# Side-chain swaps in a minibinder against an XRE-family HTH domain

The target is the XRE-family helix-turn-helix (HTH) domain of a DNA-binding transcriptional regulator from Pseudomonadota.

Target sequence: MQGVADKAFGEVLRELRLEKGLSQEQLALDADLQRNYVSLLERGLNSATLKTVFKIAPVLGIKASAMLQLVEEKAGKSSRGPAKRPRRVTRKPSTAKA

Starting binder: MSEEEIEELLAIYAEKAGEELKEIYEKAGEIMIPPLSGKSARKMWRKFLKYLKEAEEEFEEKKAKRAAKKQ

The predicted pose of the binder on its target:
């Protein structure tokens, strides 16, 4: 369900929103969206529709295509991550907290 | 940008992309941004961006024509 695109979109959305000095609530009001939906998008917990992108991009002062190009670029870096070698599998089933 | 303009741009995009990006339409009955992982995802994103840019360009042309006619 969630994917690399959703996480990258959320990161780009948050960065652009903060550059504009907007709260999540203000962005939602200006874009005619629910604040909770904006929160979910920024956290990568929901998938954006294209209509939503068309609502958000003008508020952020960017073309929708330019915003989504940034998402592709962010996702490329995210899929590579920091220069960590995946040879170290440090799986810690530390569920002792439950 | 008004809601009517947003719906117009969405319609222009859907018209351009509908034949080649139908998987986007089938996900939840709305046009979603495409995935970035999986086989051929990068090529799919390039097509998505191509049609989106074309739709934005056509939308701006139509908007400019309407403004010129009102003068």
């Amino acid at each position: 369900m969630q994917g690399v695109a959703d996480k990258a979109f959320g990161e780009v959305l948050r960065e652009l929103r903060l550059e504009k000095g907007l709260s999540q609530e203000q962005l939602a009001l200006d874009a005619d969206l629910q604040r909770n939906y904006v929160s979910l998008l920024e956290r990568g917990l929901n998938s954006a529709t294209l209509k939503t992108v068309f609502k958000i991009a003008p508020v952020l002062g960017i073309k929708a295509s330019a915003m989504l190009q940034l998402v592709e670029e962010k996702a490329g870096k995210s899929s590579r991550g920091p220069a960590k070698r995946p040879r170290r599998v440090t799986r810690k089933p530390s569920t002792a907290k439950a | 940008m008004s809601e009517e303009e947003i719906e117009e741009l969405l319609a222009i995009y859907a018209e351009k992309a509908g034949e080649e990006l139908k998987e986007i339409y089938e996900k939840a009955g709305e046009i979603m941004i495409p995935p970035l992982s999986g086989k051929s995802a990068r090529k799919m994103w390039r097509k998505f961006l191509k049609y989106l840019k074309e739709a934005e360009e056509e939308f701006e042309e139509k908007k400019a024509k309407r403004a010129a006619k009102k003068q």

All structures and outcomes here are computed from models of the binding interface, not measured.

## Variant 1: L49->M/E56->G

In the binder's third helix, L49 touches target L68 and Q69, while E56 contacts target K63 and hydrogen-bonds to S65 and the backbone of A64 and S65.

The pair comes out behind in the prediction. M49 shifts to target S65 and L68, and G56 loses contact. The missing hydrogen bonds are a plausible cause, though neither swap is isolated. Only improvements carry forward, so the starting design remains the current lead.

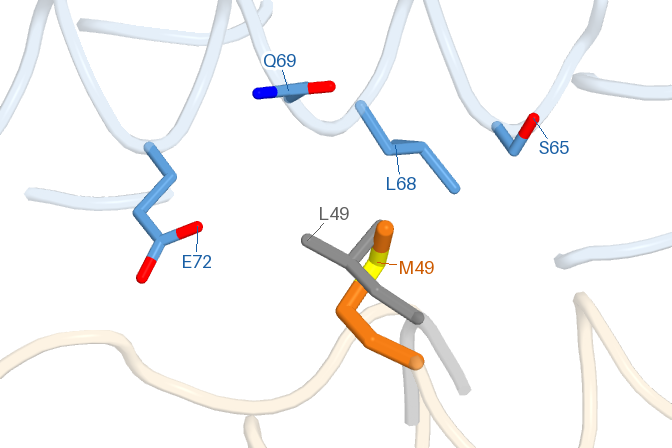
L49->M, with the old side chain gray, the new one orange, and target S65, L68, Q69 and E72 blue. In every panel, a dashed line is a polar contact in that particular model; only those that persist from model to model count as bonds in the text.

## Variant 2: E5->D

Binder E5, in the first helix, has no lasting contact with the target. Shortening it leaves predicted affinity essentially unchanged. D5 keeps the charge and also stays off the target, which probably explains the tolerance.

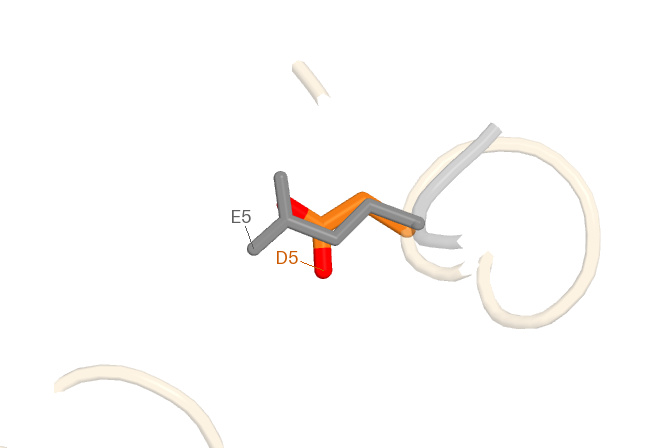
E5->D, with no target residue near enough to show.

## Variant 3: I6->A

Next along the binder's first helix, I6 rests against target F54 and K55. With alanine there, the calculation shows no real preference. A6 touches target K51 and K55, while binder M1 reaches F54 and binder E3 forms a salt bridge with K55. These adjustments may offset the lost bulk.

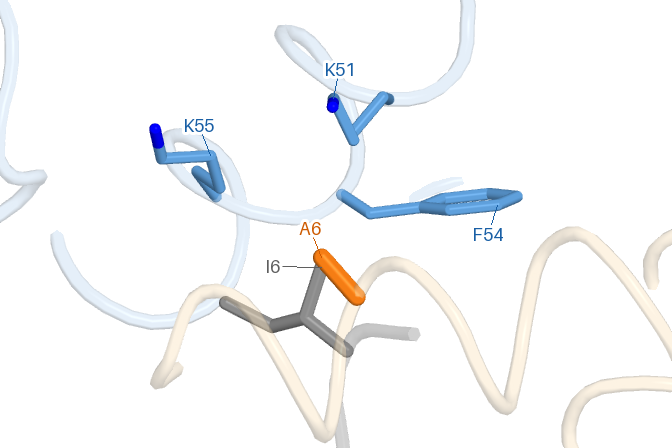
I6->A beside target K51, F54 and K55.

## Variant 4: E30->N/W45->V/L49->H

Binder loop residue E30 touches target T49. In the third helix, W45 covers target L68, V71 and E72, and L49 meets target L68 and Q69.

The modelled interface deteriorates sharply. N30 and H49 keep the old partners, and H49 adds a hydrogen bond to target E72, but V45 reaches only E72. Binder M32 also loses its contacts, and binder I33 its backbone bond to target A48. Removing the large ring may loosen the loop, although any of the swaps could contribute.

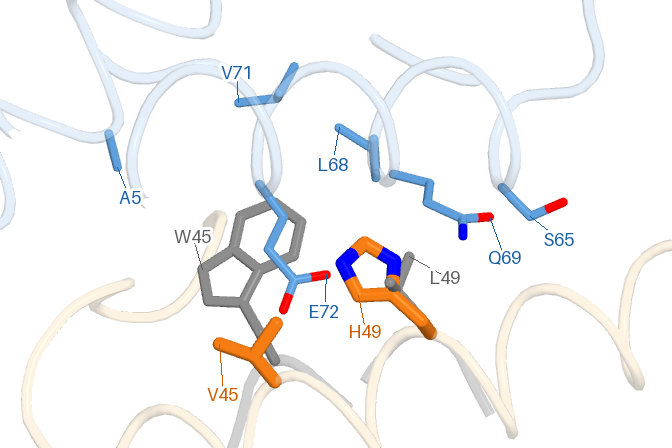
L49->H and W45->V near target L68, Q69, V71 and E72.

## Variant 5: Y13->F/I31->V/L36->F

Binder Y13, in the first helix, and I31, in the loop, both touch target L50, with I31 also bonding to it backbone to backbone. Further along the loop, L36 sits among target A5, V71, E72 and A75.

This variant comes out about level with the current lead. F13 and V31 preserve the contacts with L50, and F36 keeps all but V71. Retaining hydrophobic character seems to be enough in this combination.

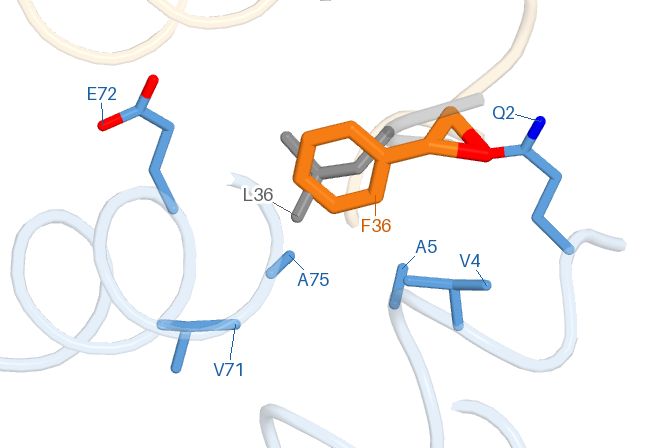
L36->F among target A5, V71, E72 and A75.

## Variant 6: L49->A

This swap alone trims the binder leucine that lies against target L68 and Q69. Predicted affinity decreases. A49 only grazes target S65 and Q69, and binder K53 and E56 no longer nestle against S65. Alanine appears too short to supply leucine's hydrophobic contact with L68.

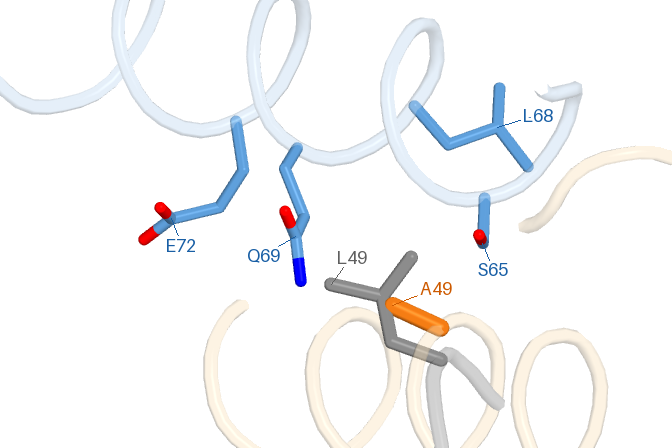
L49->A facing target S65, L68, Q69 and E72.

## Variant 7: L9->A

In the first helix, binder L9 leans on target F54. The prediction hardly moves when it becomes alanine. A9 still touches F54, and binder M1 joins it there, suggesting that this patch does not depend on a long side chain at position 9.

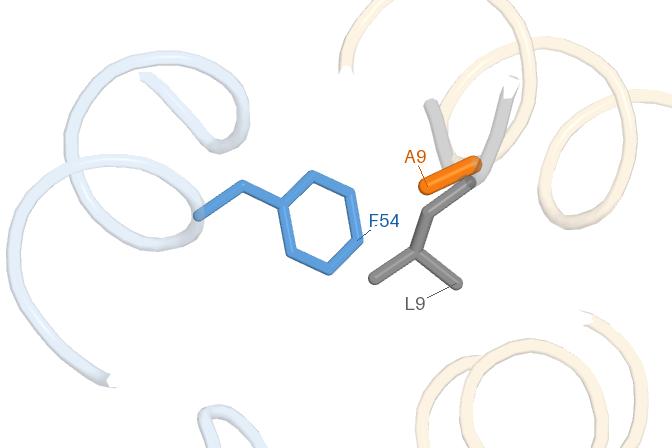
L9->A next to target F54.

## Variant 8: I31->Q/L36->W/L49->F

Binder I31 lies against target L50, L36 against target A5, V71, E72 and A75, and L49 against target L68 and Q69.

The calculation strongly disfavors the combination. Q31 keeps the backbone hydrogen bond to L50 but gives up the packing, W36 loses A5 and V71, and F49 adds E72. A polar side chain may suit L50 poorly, and the large rings may fit badly, but these effects cannot be separated.

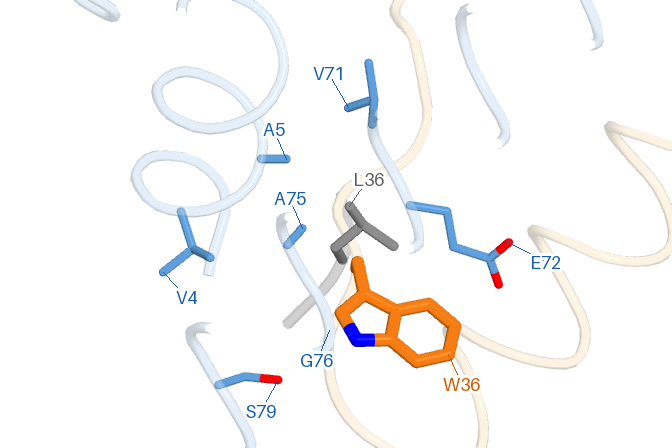
L36->W near target A5, V71, E72 and A75.

## Variant 9: W45->Y

The binder's W45 spreads its ring across target L68, V71 and E72. With tyrosine in its place, predicted affinity increases, and this variant becomes the current lead.

Y45 gives up V71 but retains L68 and E72 and hydrogen-bonds to the L68 backbone. Binder I33 also gains contact with target A48, T49 and L50. Tyrosine probably helps by combining an aromatic face with a well-placed hydroxyl, and its smaller ring may let the loop settle closer.

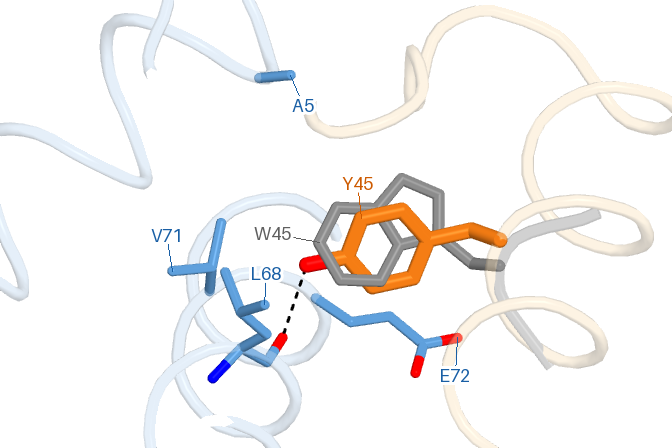
W45->Y with target A5, L68, V71 and E72.

## Variant 10: L36->V/R46->K

In the current lead, L36 still meets target A5, V71, E72 and A75, while third-helix R46 lies along E72 and forms a salt bridge with it.

Together, the swaps are disfavored by the calculation. V36 no longer reaches V71, and K46 keeps the salt bridge without the accompanying packing. Either loss could matter, even though both swaps look chemically conservative.

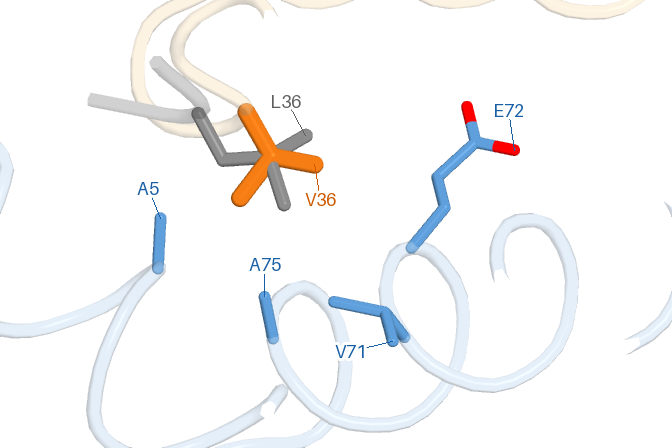
L36->V beside target A5, V71, E72 and A75.

## Variant 11: Y13->F/S37->N

Binder Y13 contacts target L50, and loop residue S37 just brushes target V4. The modelled interface improves, so both swaps join Y45 in the current lead.

F13 stays on L50 and N37 makes fuller contact with V4, although binder K53 loses a hydrogen bond to target Q69. Y13->F also appeared in the neutral variant 5, which hints at a role for asparagine's longer reach without establishing it.

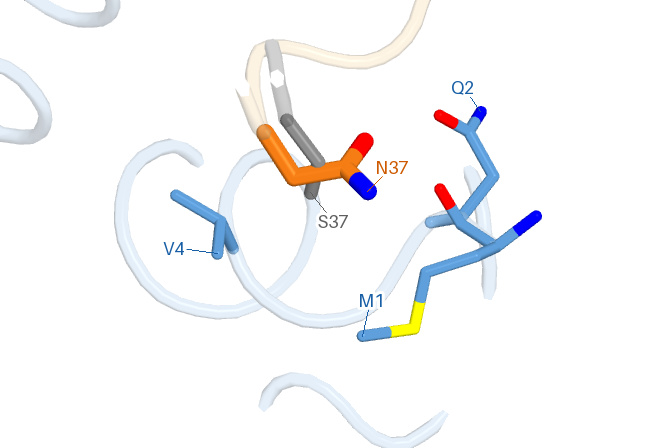
S37->N near target M1, Q2 and V4.

## Variant 12: R42->Q/Y45->H

In the binder's third helix, R42 skims target E72, while Y45 touches target L68 and E72 and bonds to the L68 backbone.

This variant falls far behind in the prediction. Q42 remains as peripheral as the arginine, whereas H45 touches L68 but loses both E72 and the hydrogen bond. Histidine's shorter reach is the likelier explanation, though removing a positive charge near E72 could also count.

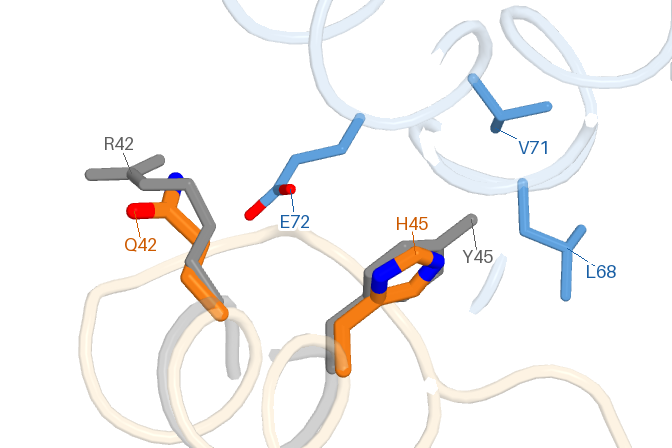
Y45->H and R42->Q with target L68, V71 and E72.

## Variant 13: E3->D/F48->S/K53->Q

First-helix E3 forms a salt bridge with target K51 in the current lead. In the third helix, F48 spans target L50 and L68, and K53 meets target S65.

Predicted affinity drops. D3 and S48 both disengage, Q53 only brushes target S65 and Q69, and binder I33 and L52 lose contact with L50. Uncovering the target's leucines is a plausible cost, alongside the broken salt bridge.

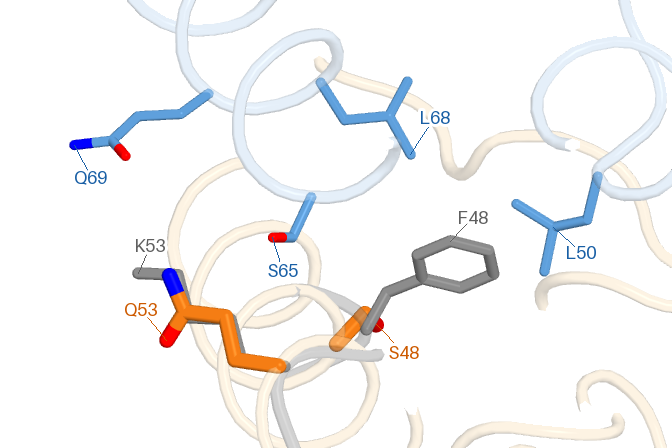
K53->Q and F48->S opposite target L50, S65, L68 and Q69.

## Variant 14: E61->K/K62->R/K65->A

These binder residues lie late in the third helix, and none is in sustained contact with the target. The calculation favors the variant, and all three swaps enter the current lead.

The new side chains also stay clear of the target, so contacts do not explain the gain. Altered charge or helix stability is a possibility.

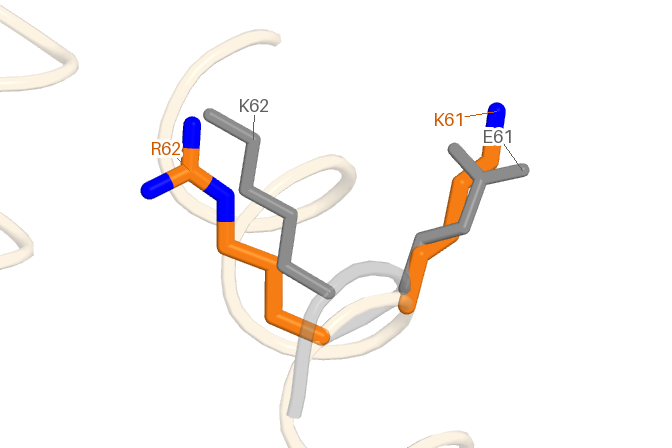
E61->K and K62->R, with no target residue close enough to appear.

## Variant 15: K53->Y/E56->S

Binder K53 and E56 both touch target S65, and E56 hydrogen-bonds to that serine and to the backbone of target A64 and S65.

Here the modelled interface deteriorates. Y53 makes only glancing contact with S65, and S56 loses the hydrogen bonds. As in variant 1, glutamate's length and carboxylate seem to matter, though both variants include another swap.

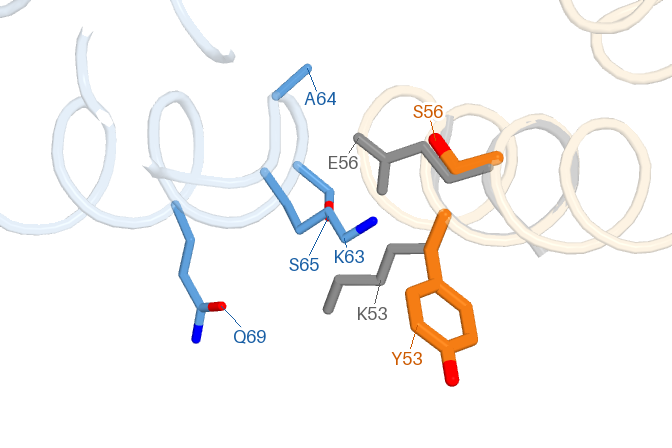
E56->S and K53->Y near target K63, A64, S65 and Q69.

## Variant 16: N37->S/Y45->W

These swaps restore two starting residues. In the current lead's model, N37 touches target V4 only lightly, while Y45 contacts target L68 and E72 and bonds to the L68 backbone.

Predicted affinity decreases steeply. S37 still grazes V4, and W45 regains target V71 but lacks the hydrogen bond. Read alongside variant 9, this suggests that the bond is worth more than a broader ring, although position 37 may contribute.

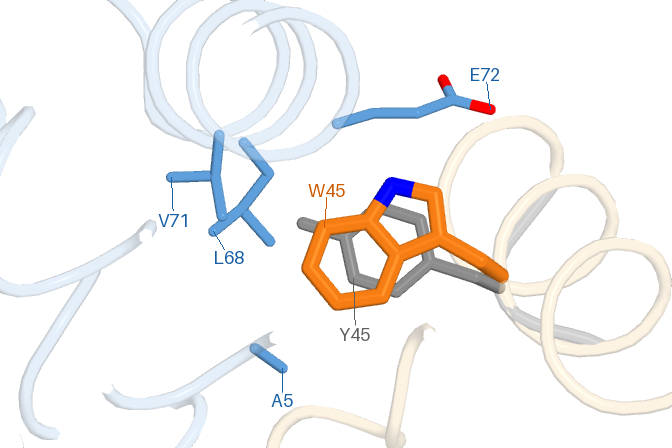
Y45->W among target A5, L68, V71 and E72.

## What the predictions favor against this target

The best design is variant 14, which carries Y13->F/S37->N/W45->Y/E61->K/K62->R/K65->A. It comes out far ahead of the start in the prediction, and its interface is modelled with confidence.

Final binder: MSEEEIEELLAIFAEKAGEELKEIYEKAGEIMIPPLNGKSARKMYRKFLKYLKEAEEEFEKRKAARAAKKQ

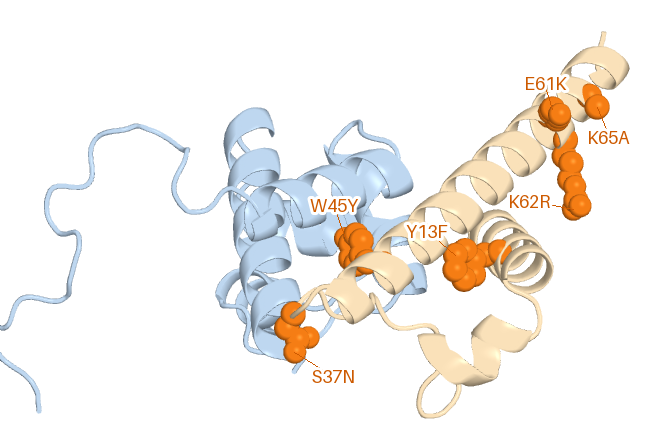
The final complex, with the target pale blue, the binder pale orange and side chains that differ from the start as orange spheres.

The predictions favor hydrophobic cover over target L50, F54 and L68, supplied by binder residues including L10, F13, I31, I33, F48, L49 and L52. The binder's loop adds backbone hydrogen bonds to target A48 and L50, and places L36 against target A5 and V71.

Around this core, they favor polar groups with enough reach. The clearest case is tyrosine at binder position 45, bonding to the target's L68 backbone. Combined swaps also support glutamate at 56 for target A64 and S65 and, more tentatively, arginine at 46 for target E72.

Binder positions 5, 6 and 9 each tolerate a smaller side chain, but alanine at 49 is disfavored. On the evidence of combined swaps, the predictions also argue against polar residues at 31 or 48, valine or tryptophan at 36, valine or histidine at 45, and glycine or serine at 56.